# Editing a minibinder against 6,7-dimethyl-8-ribityllumazine synthase

The target, 6,7-dimethyl-8-ribityllumazine synthase from Actinomycetes: MSKEGLPEISVNGKGRKVAVIAAQWYGKVTDALTERASQTLEEAGAEVTVVRVPGTFELPVACARLADKFDAMIALGVVVRGGTPHFDYVCEGATQGLIQVMVDTGKPIGFGVLTCNTEQEAIDRSGLPGSAEDKGREAAEAVLATLEAIESV

The starting minibinder, 93 residues long: SEEQYNEVKAVVEEVAEDYVEFKKTGDKEKFKKIMKEAFGDLAEKYGAEEYEEFDNEKDRSAAIYLEFKNGNYLVYFQGDRIRLNGNAIAKRV

Structure prediction before any mutation:
């Protein structure tokens, strides 16, 4: 079943402060991810603050330093595989770092780090017009749904 | 730069009514030509390192990405809004 057949999630961000933290590297894709995440949060009624960092590797420290000011965060980045193992280290480091921040703070972080073999694969997931997927929107929806679930108990 | 940003914003405002027409008619090729003329001239003026257009006939959306040595811009035309680098530039359309 392709994602084209899945129903959209209805989310509520009213009263929430969410930081969208996005890498600058691969700006075409990361700008689009930022736009899609921010618009999704705003349409759901959340207060959005955008923060840019140089690359994907900086996402965990930014989230850690901002966590006290926000109810949730969204981490956005792109890593494209090259000819060295650098790709694997960046992907693993960013993922583990973000998980550690979530556990340490108890705050959800929307995971919008695209790990791709080519730039075109990242574009196809960016939410730009004509792309197959909208990962910025998905990350925002997931973070708001998670907050709602946590508060329901 | 502020001058470059203001020129990008001015071009966005110039084509806003053409986006409204694109939403009404679905005439993708007409809107693409207008965008290419307006933003293409800007890309040439400032020496863009990358210029790319995106569109989707199904939802009648479009975007233009401009990368310059000292900055980049994403203009996103979707629904009732036009956004430049995440900020709404025109009133709801």
């Amino acid at each position: 079943m392709s994602k084209e057949g899945l129903p959209e999630i209805s989310v509520n961000g009213k009263g929430r402060k969410v930081a969208v933290i996005a890498a600058q590297w691969y700006g075409k894709v990361t700008d689009a991810l930022t736009e899609r995440a921010s618009q999704t949060l705003e349409e759901a009624g959340a207060e959005v603050t955008v923060v840019r960092v140089p690359g994907t590797f900086e996402l965990p420290v930014a989230c850690a330093r901002l966590a006290d000011k926000f109810d949730a965060m969204i981490a956005l980045g792109v890593v494209v595989r090259g000819g060295t193992p650098h790709f694997d280290y960046v992907c693993e480091g960013a993922t583990q770092g973000l998980i550690q921040v979530m556990v340490d703070t108890g705050k959800p972080i929307g995971f919008g780090v695209l790990t791709c073999n080519t730039e075109q694969e990242a574009i196809d997931r960016s939410g730009l017009p004509g792309s197959a997927e909208d990962k910025g929107r998905e990350a925002a929806e997931a973070v708001l749904a998670t907050l709602e679930a946590i508060e329901s108990v | 730069s502020e001058e470059q940003y203001n020129e990008v914003k001015a071009v966005v405002e110039e084509v806003a009514e053409d986006y409204v027409e694109f939403k009404k008619t679905g005439d993708k090729e007409k809107f693409k030509k207008i965008m290419k003329e307006a933003f293409g001239d800007l890309a040439e003026k400032y020496g863009a390192e990358e210029y790319e257009e995106f569109d989707n006939e199904k939802d009648r959306s479009a975007a233009i990405y401009l990368e310059f040595k000292n900055g980049n811009y994403l203009v996103y035309f979707q629904g009732d809004r036009i956004r430049l680098n995440g900020n709404a530039i025109a009133k709801r359309v």

The site on the target combined a charged helical surface, including Lys28, Asp31, Glu35, Arg36 and Glu42, with a loop made of Gly127, Leu128, Pro129 and Gly130. The binder faced it with four strands.

All structures here were predicted, and outcomes came from scoring their interfaces, not from measurement. Each variant was made from and compared with the reference, the best design so far.

## Tyr65Asp

Tyr65Asp ranked far lower than the starting design. On the binder's second strand, Tyr65 had rested against target Gly27 and Lys28 and hydrogen-bonded to the Lys28 backbone. The variant could not be placed reliably on the target. Aspartate probably lacked the ring's reach and brought an unwelcome charge near target Asp31.

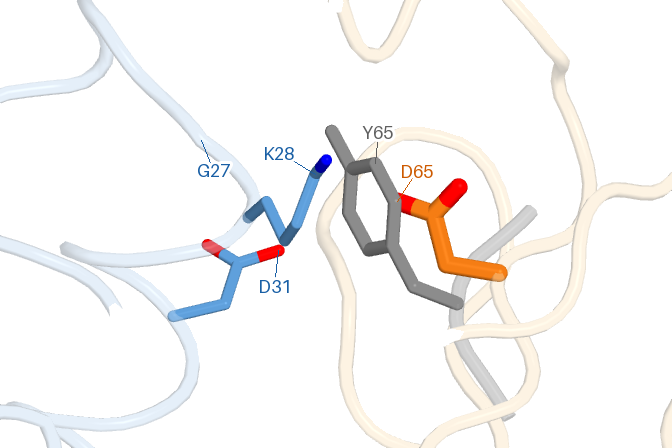
Tyr65Asp laid onto the earlier pose, with the old side chain gray, the new one orange and target Gly27, Lys28 and Asp31 blue. In every panel, a dashed line is a polar contact in that particular model; a bond that most other predictions lack is treated as absent in the text.

## Phe54Tyr

Phe54Tyr was expected to give a weaker binder. Phe54, on the first strand, had touched target Lys28, Leu128 and Pro129. Tyrosine kept only the loop contacts, and binder Tyr65 lost its Gly27 contact and its hydrogen bond to Lys28. Accommodating the added hydroxyl may have shifted the binder.

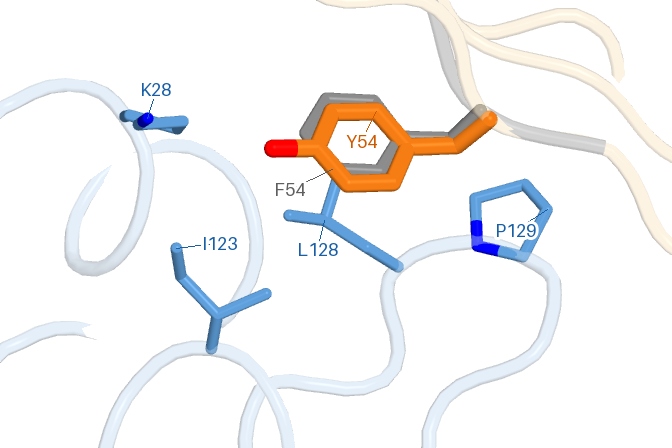
Phe54Tyr with target Lys28, Ile123, Leu128 and Pro129.

## Tyr65Pro

Tyr65Pro was predicted to be severely damaging, and no dependable complex emerged. Like aspartate, proline removed the ring that had covered target Gly27 and Lys28. Lacking a backbone amide hydrogen, it may also have disturbed the strand.

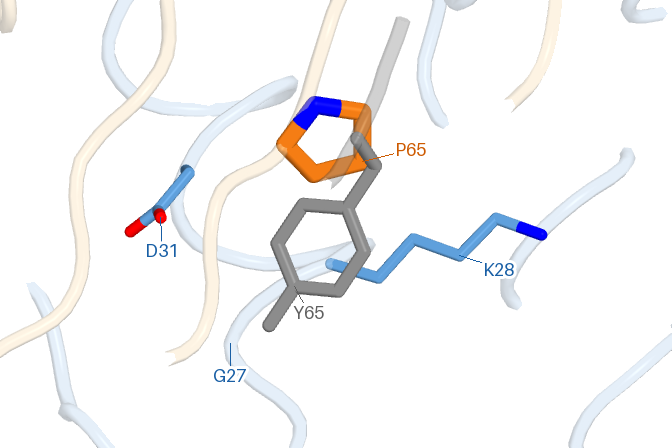
Tyr65Pro with target Gly27, Lys28 and Asp31.

## Ser61Leu+Arg83Asn

By the score, Ser61Leu+Arg83Asn was far inferior, and its placement was uncertain. Binder Ser61 had only grazed target Pro129, whereas Arg83, on the fourth strand, had formed salt bridges with target Glu35 and Glu42. Short, neutral asparagine could not supply those, a plausible cause, although neither edit was tested alone.

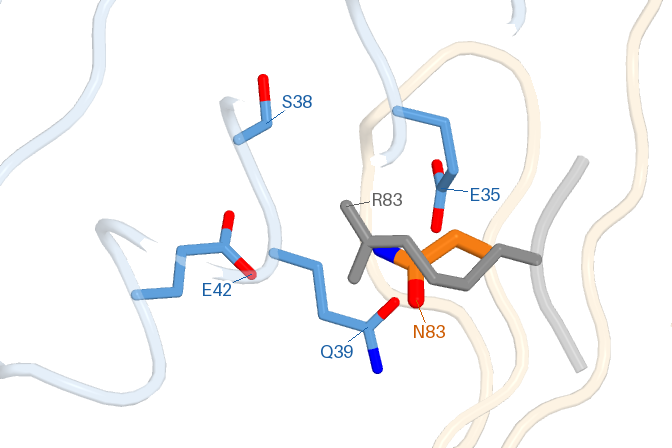
Arg83Asn with target Glu35, Ser38, Gln39 and Glu42.

## Ala63Phe

Ala63Phe ranked far below the reference. The methyl group of Ala63, on the second strand, had sat against target Pro129. With phenylalanine there was no convincing bound arrangement, suggesting too little room for a ring.

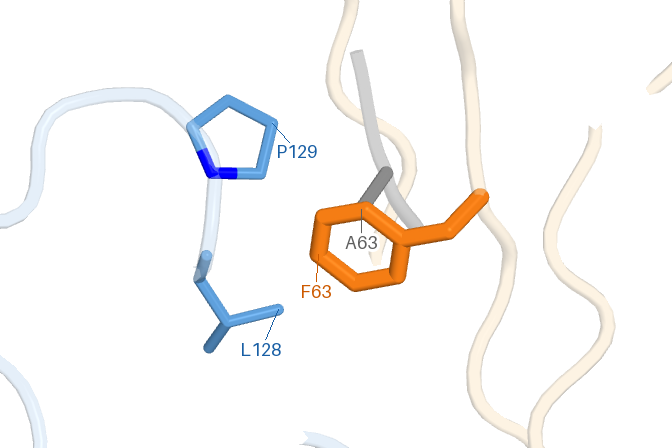
Ala63Phe with target Leu128 and Pro129.

## Ala63Ile

Ala63Ile was predicted to be very harmful. Isoleucine was smaller than phenylalanine and still nonpolar, yet the binder again found no reliable position. Both results suggested that target Pro129 came too close to the strand to admit much more than alanine.

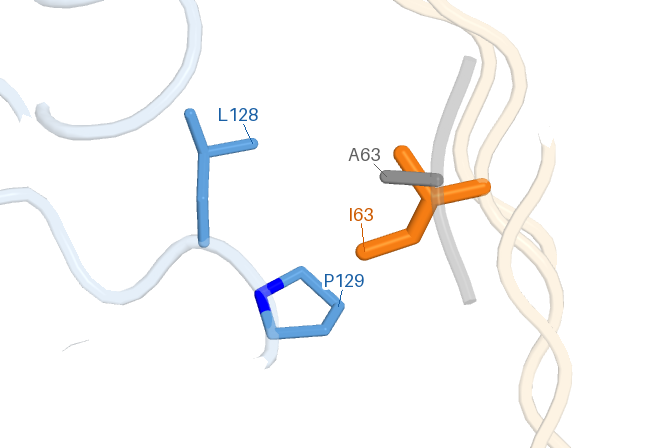
Ala63Ile with target Leu128 and Pro129.

## Leu74Tyr

A much weaker binder was expected from Leu74Tyr. Leu74, on the third strand, had lain against target Asp31 and Ala32. The variant's docking was uncertain, perhaps because a long, rigid ring could not fit against that helix.

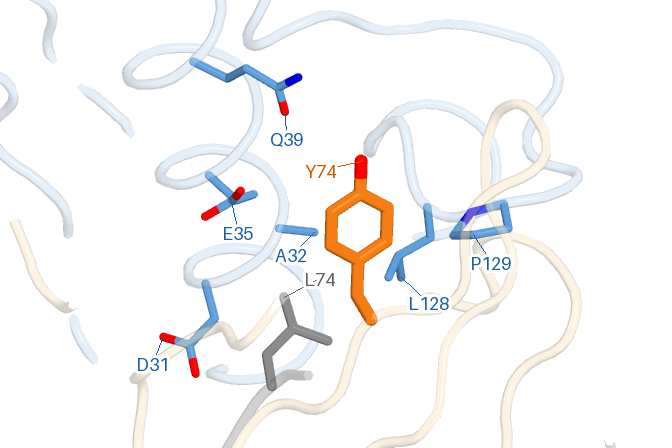
Leu74Tyr laid onto the earlier pose, with target residues including Asp31, Ala32 and Glu35.

## Glu52Asp

Glu52Asp ranked higher and became the reference. At this first-strand position, both acids touched target Lys28 and formed a salt bridge with it, so the contacts did not explain the gain. The shorter side chain may have given up less freedom in pairing with the lysine.

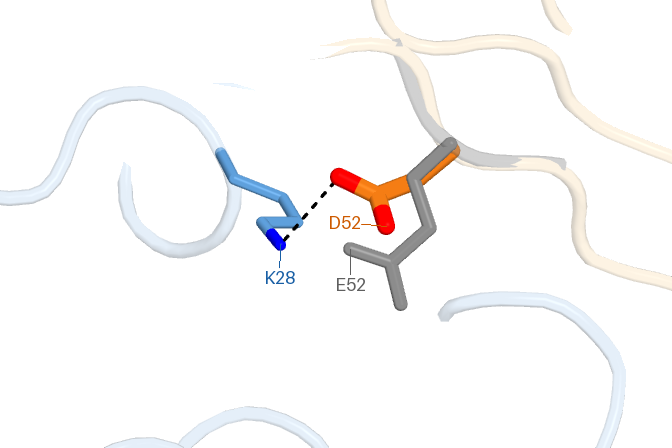
Glu52Asp with target Lys28.

## Asp55Ser

Asp55Ser was predicted to be harmless, ranking about level with the reference, and was not kept. Old and new residues alike, on the first strand, only brushed target Pro129 and Gly130. Exchanging the charge for a hydroxyl made little apparent difference.

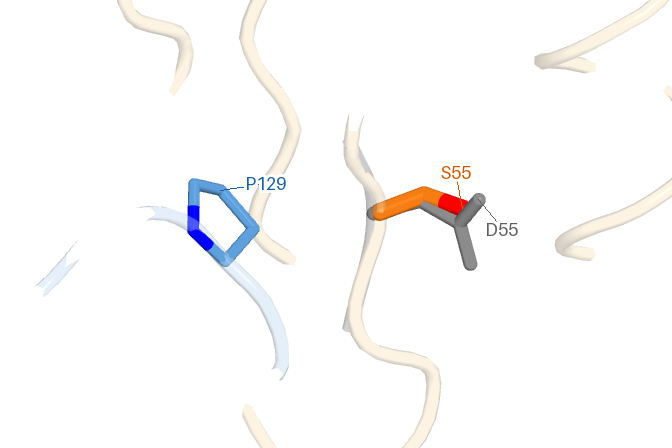
Asp55Ser with target Pro129.

## Ala63Leu+Tyr76Thr

Ala63Leu+Tyr76Thr was predicted to be highly damaging and yielded no trustworthy complex. Tyr76, on the third strand, had spanned the target's helix and loop, touching Glu35, Arg36, Leu128 and Pro129 and hydrogen-bonding to the Gly127 backbone. Threonine was too short to do the same, but leucine also added bulk at binder position 63. Either edit might have been enough.

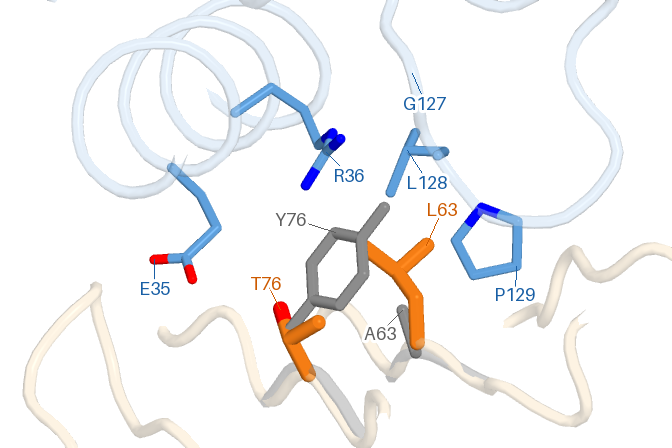
Ala63Leu+Tyr76Thr laid onto the earlier pose, with target Glu35, Arg36, Gly127, Leu128 and Pro129.

## Phe54Ile+Gln78Leu

Phe54Ile+Gln78Leu ranked much lower. Where Phe54 had met target Lys28, Leu128 and Pro129, isoleucine scarcely reached Pro129. On the third strand, Leu78 replaced glutamine's hydrogen bond to target Arg36 with simple packing.

Elsewhere in the binder, Asp52 stopped packing against target Lys28, Glu50 moved away from target Glu119, and Arg81 gained a salt bridge with target Glu42. The losses apparently outweighed the gains, though the two edits' effects could not be separated.

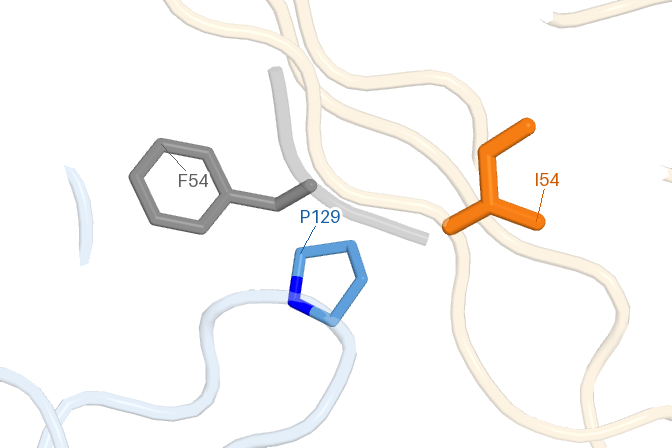
Phe54Ile with target Pro129, the old binder laid onto the new pose.

## Asn56Gln

Asn56Gln was inferior by the score. Asn56, on the first strand, had fitted against target Pro129 and Gly130, but the longer glutamine held no lasting contact. Target Lys28 also changed partners, losing its salt bridge to binder Glu50 and its packing with Asp52 while engaging Tyr51 and Glu53. The added length may have displaced the strand.

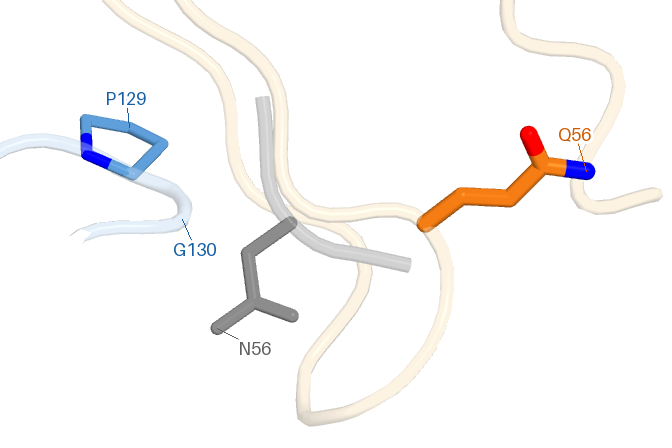
Asn56Gln with target Pro129 and Gly130.

## Gly86Ser

Gly86Ser was predicted to be tolerated, with no real change in rank, and was not carried forward. This loop glycine had made a backbone hydrogen bond to target Glu35 in the starting design but hardly met it in the reference. Serine made no consistent contact, so little seemed to be at stake.

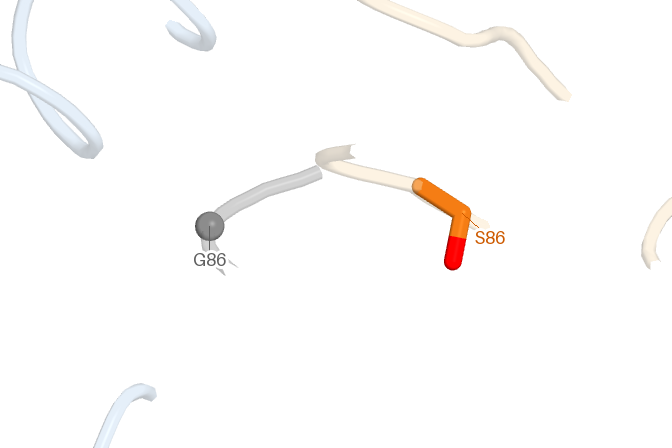
Gly86Ser, with the old binder laid onto the new pose and no target residue near enough to draw.

## Asp52Ile

With Asp52Ile, the design was expected to be a weaker binder. Isoleucine lost both the salt bridge and the packing with target Lys28, and binder Phe54 lost touch with that lysine too. The acid may therefore have helped hold Lys28 against the ring.

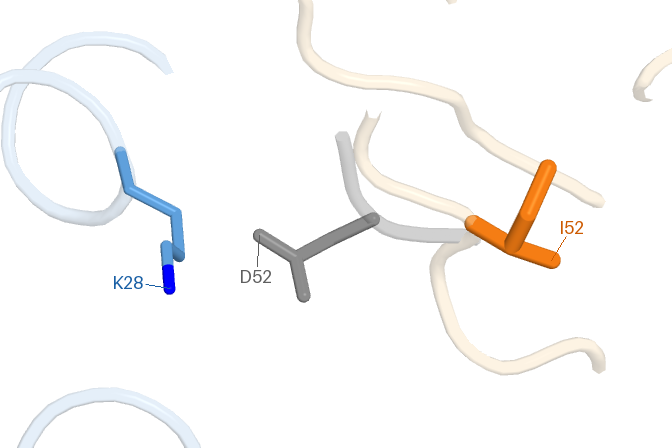
Asp52Ile with target Lys28.

## Asp55Ala

Asp55Ala was predicted to be strongly advantageous and joined Glu52Asp in the reference. Alanine, like aspartate, only skimmed target Pro129 and Gly130. Binder Leu74 gained contact with target Glu35, while Asp52 kept its salt bridge to target Lys28 but lost the packing.

These small shifts did not explain so large a gain. Nor did charge removal alone, since serine had brought no benefit.

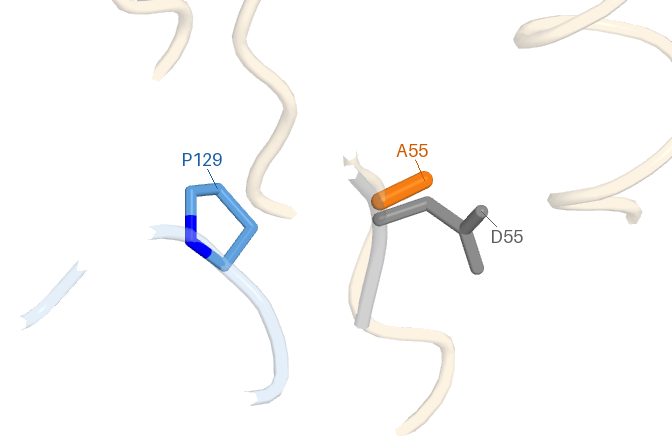
Asp55Ala with target Pro129.

## Ser61Thr+Gln78Glu

Ser61Thr+Gln78Glu was superior by the score, and both edits were kept. Ser61, on the second strand, by now rested against target Pro129, as did threonine in its place. Glu78 turned the hydrogen bond with target Arg36 into a salt bridge. Either that charge pairing or threonine's preference for strands could have helped, as neither edit was isolated.

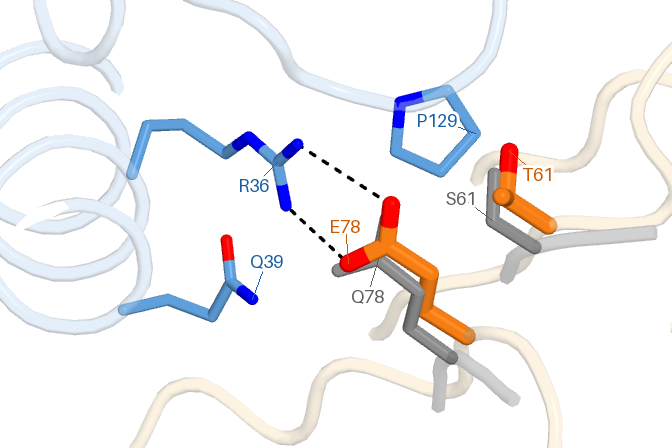
Ser61Thr+Gln78Glu with target Arg36, Gln39 and Pro129.

## The final design

The best design carried Glu52Asp+Asp55Ala+Ser61Thr+Gln78Glu. It ranked far higher than the start, and its interface was predicted with confidence.

Its sequence: SEEQYNEVKAVVEEVAEDYVEFKKTGDKEKFKKIMKEAFGDLAEKYGAEEYDEFANEKDRTAAIYLEFKNGNYLVYFEGDRIRLNGNAIAKRV

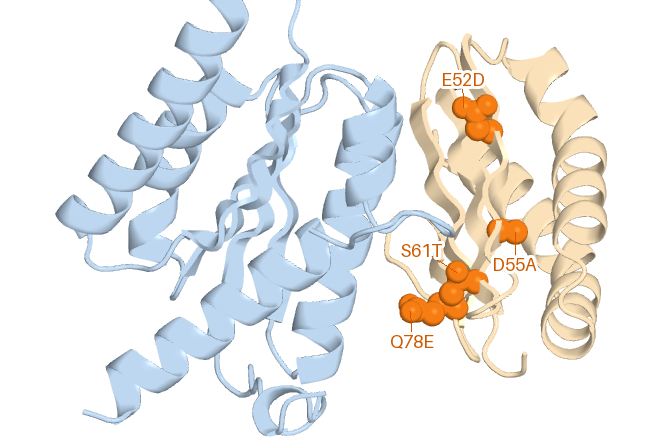
The whole final complex, with the target pale blue, the binder pale orange and the side chains that differ from the start as orange spheres.

## What this target wants from a binder

Around target Lys28, the predictions favored an acid at binder position 52, aspartate over glutamate, alongside Glu50 and the rings of Phe54 and Tyr65. Along the target's Pro129 loop, they favored compact binder residues: Ala55, Asn56 and Ala63, with Thr61 supported only as part of a pair.

Against the target helix running through Asp31 and Glu42, the favored design placed Leu74, with Tyr76 bridging to the loop. It also matched charges, setting binder Glu78 against target Arg36 and binder Arg83 against target Glu35 and Glu42. The case for positions 76, 78 and 83 rested on contacts and paired edits.

The predictions argued against adding bulk at binder positions 56, 63 or 74, adding a hydroxyl to Phe54, removing the Tyr65 ring, or trading the acid at position 52 for a nonpolar side chain.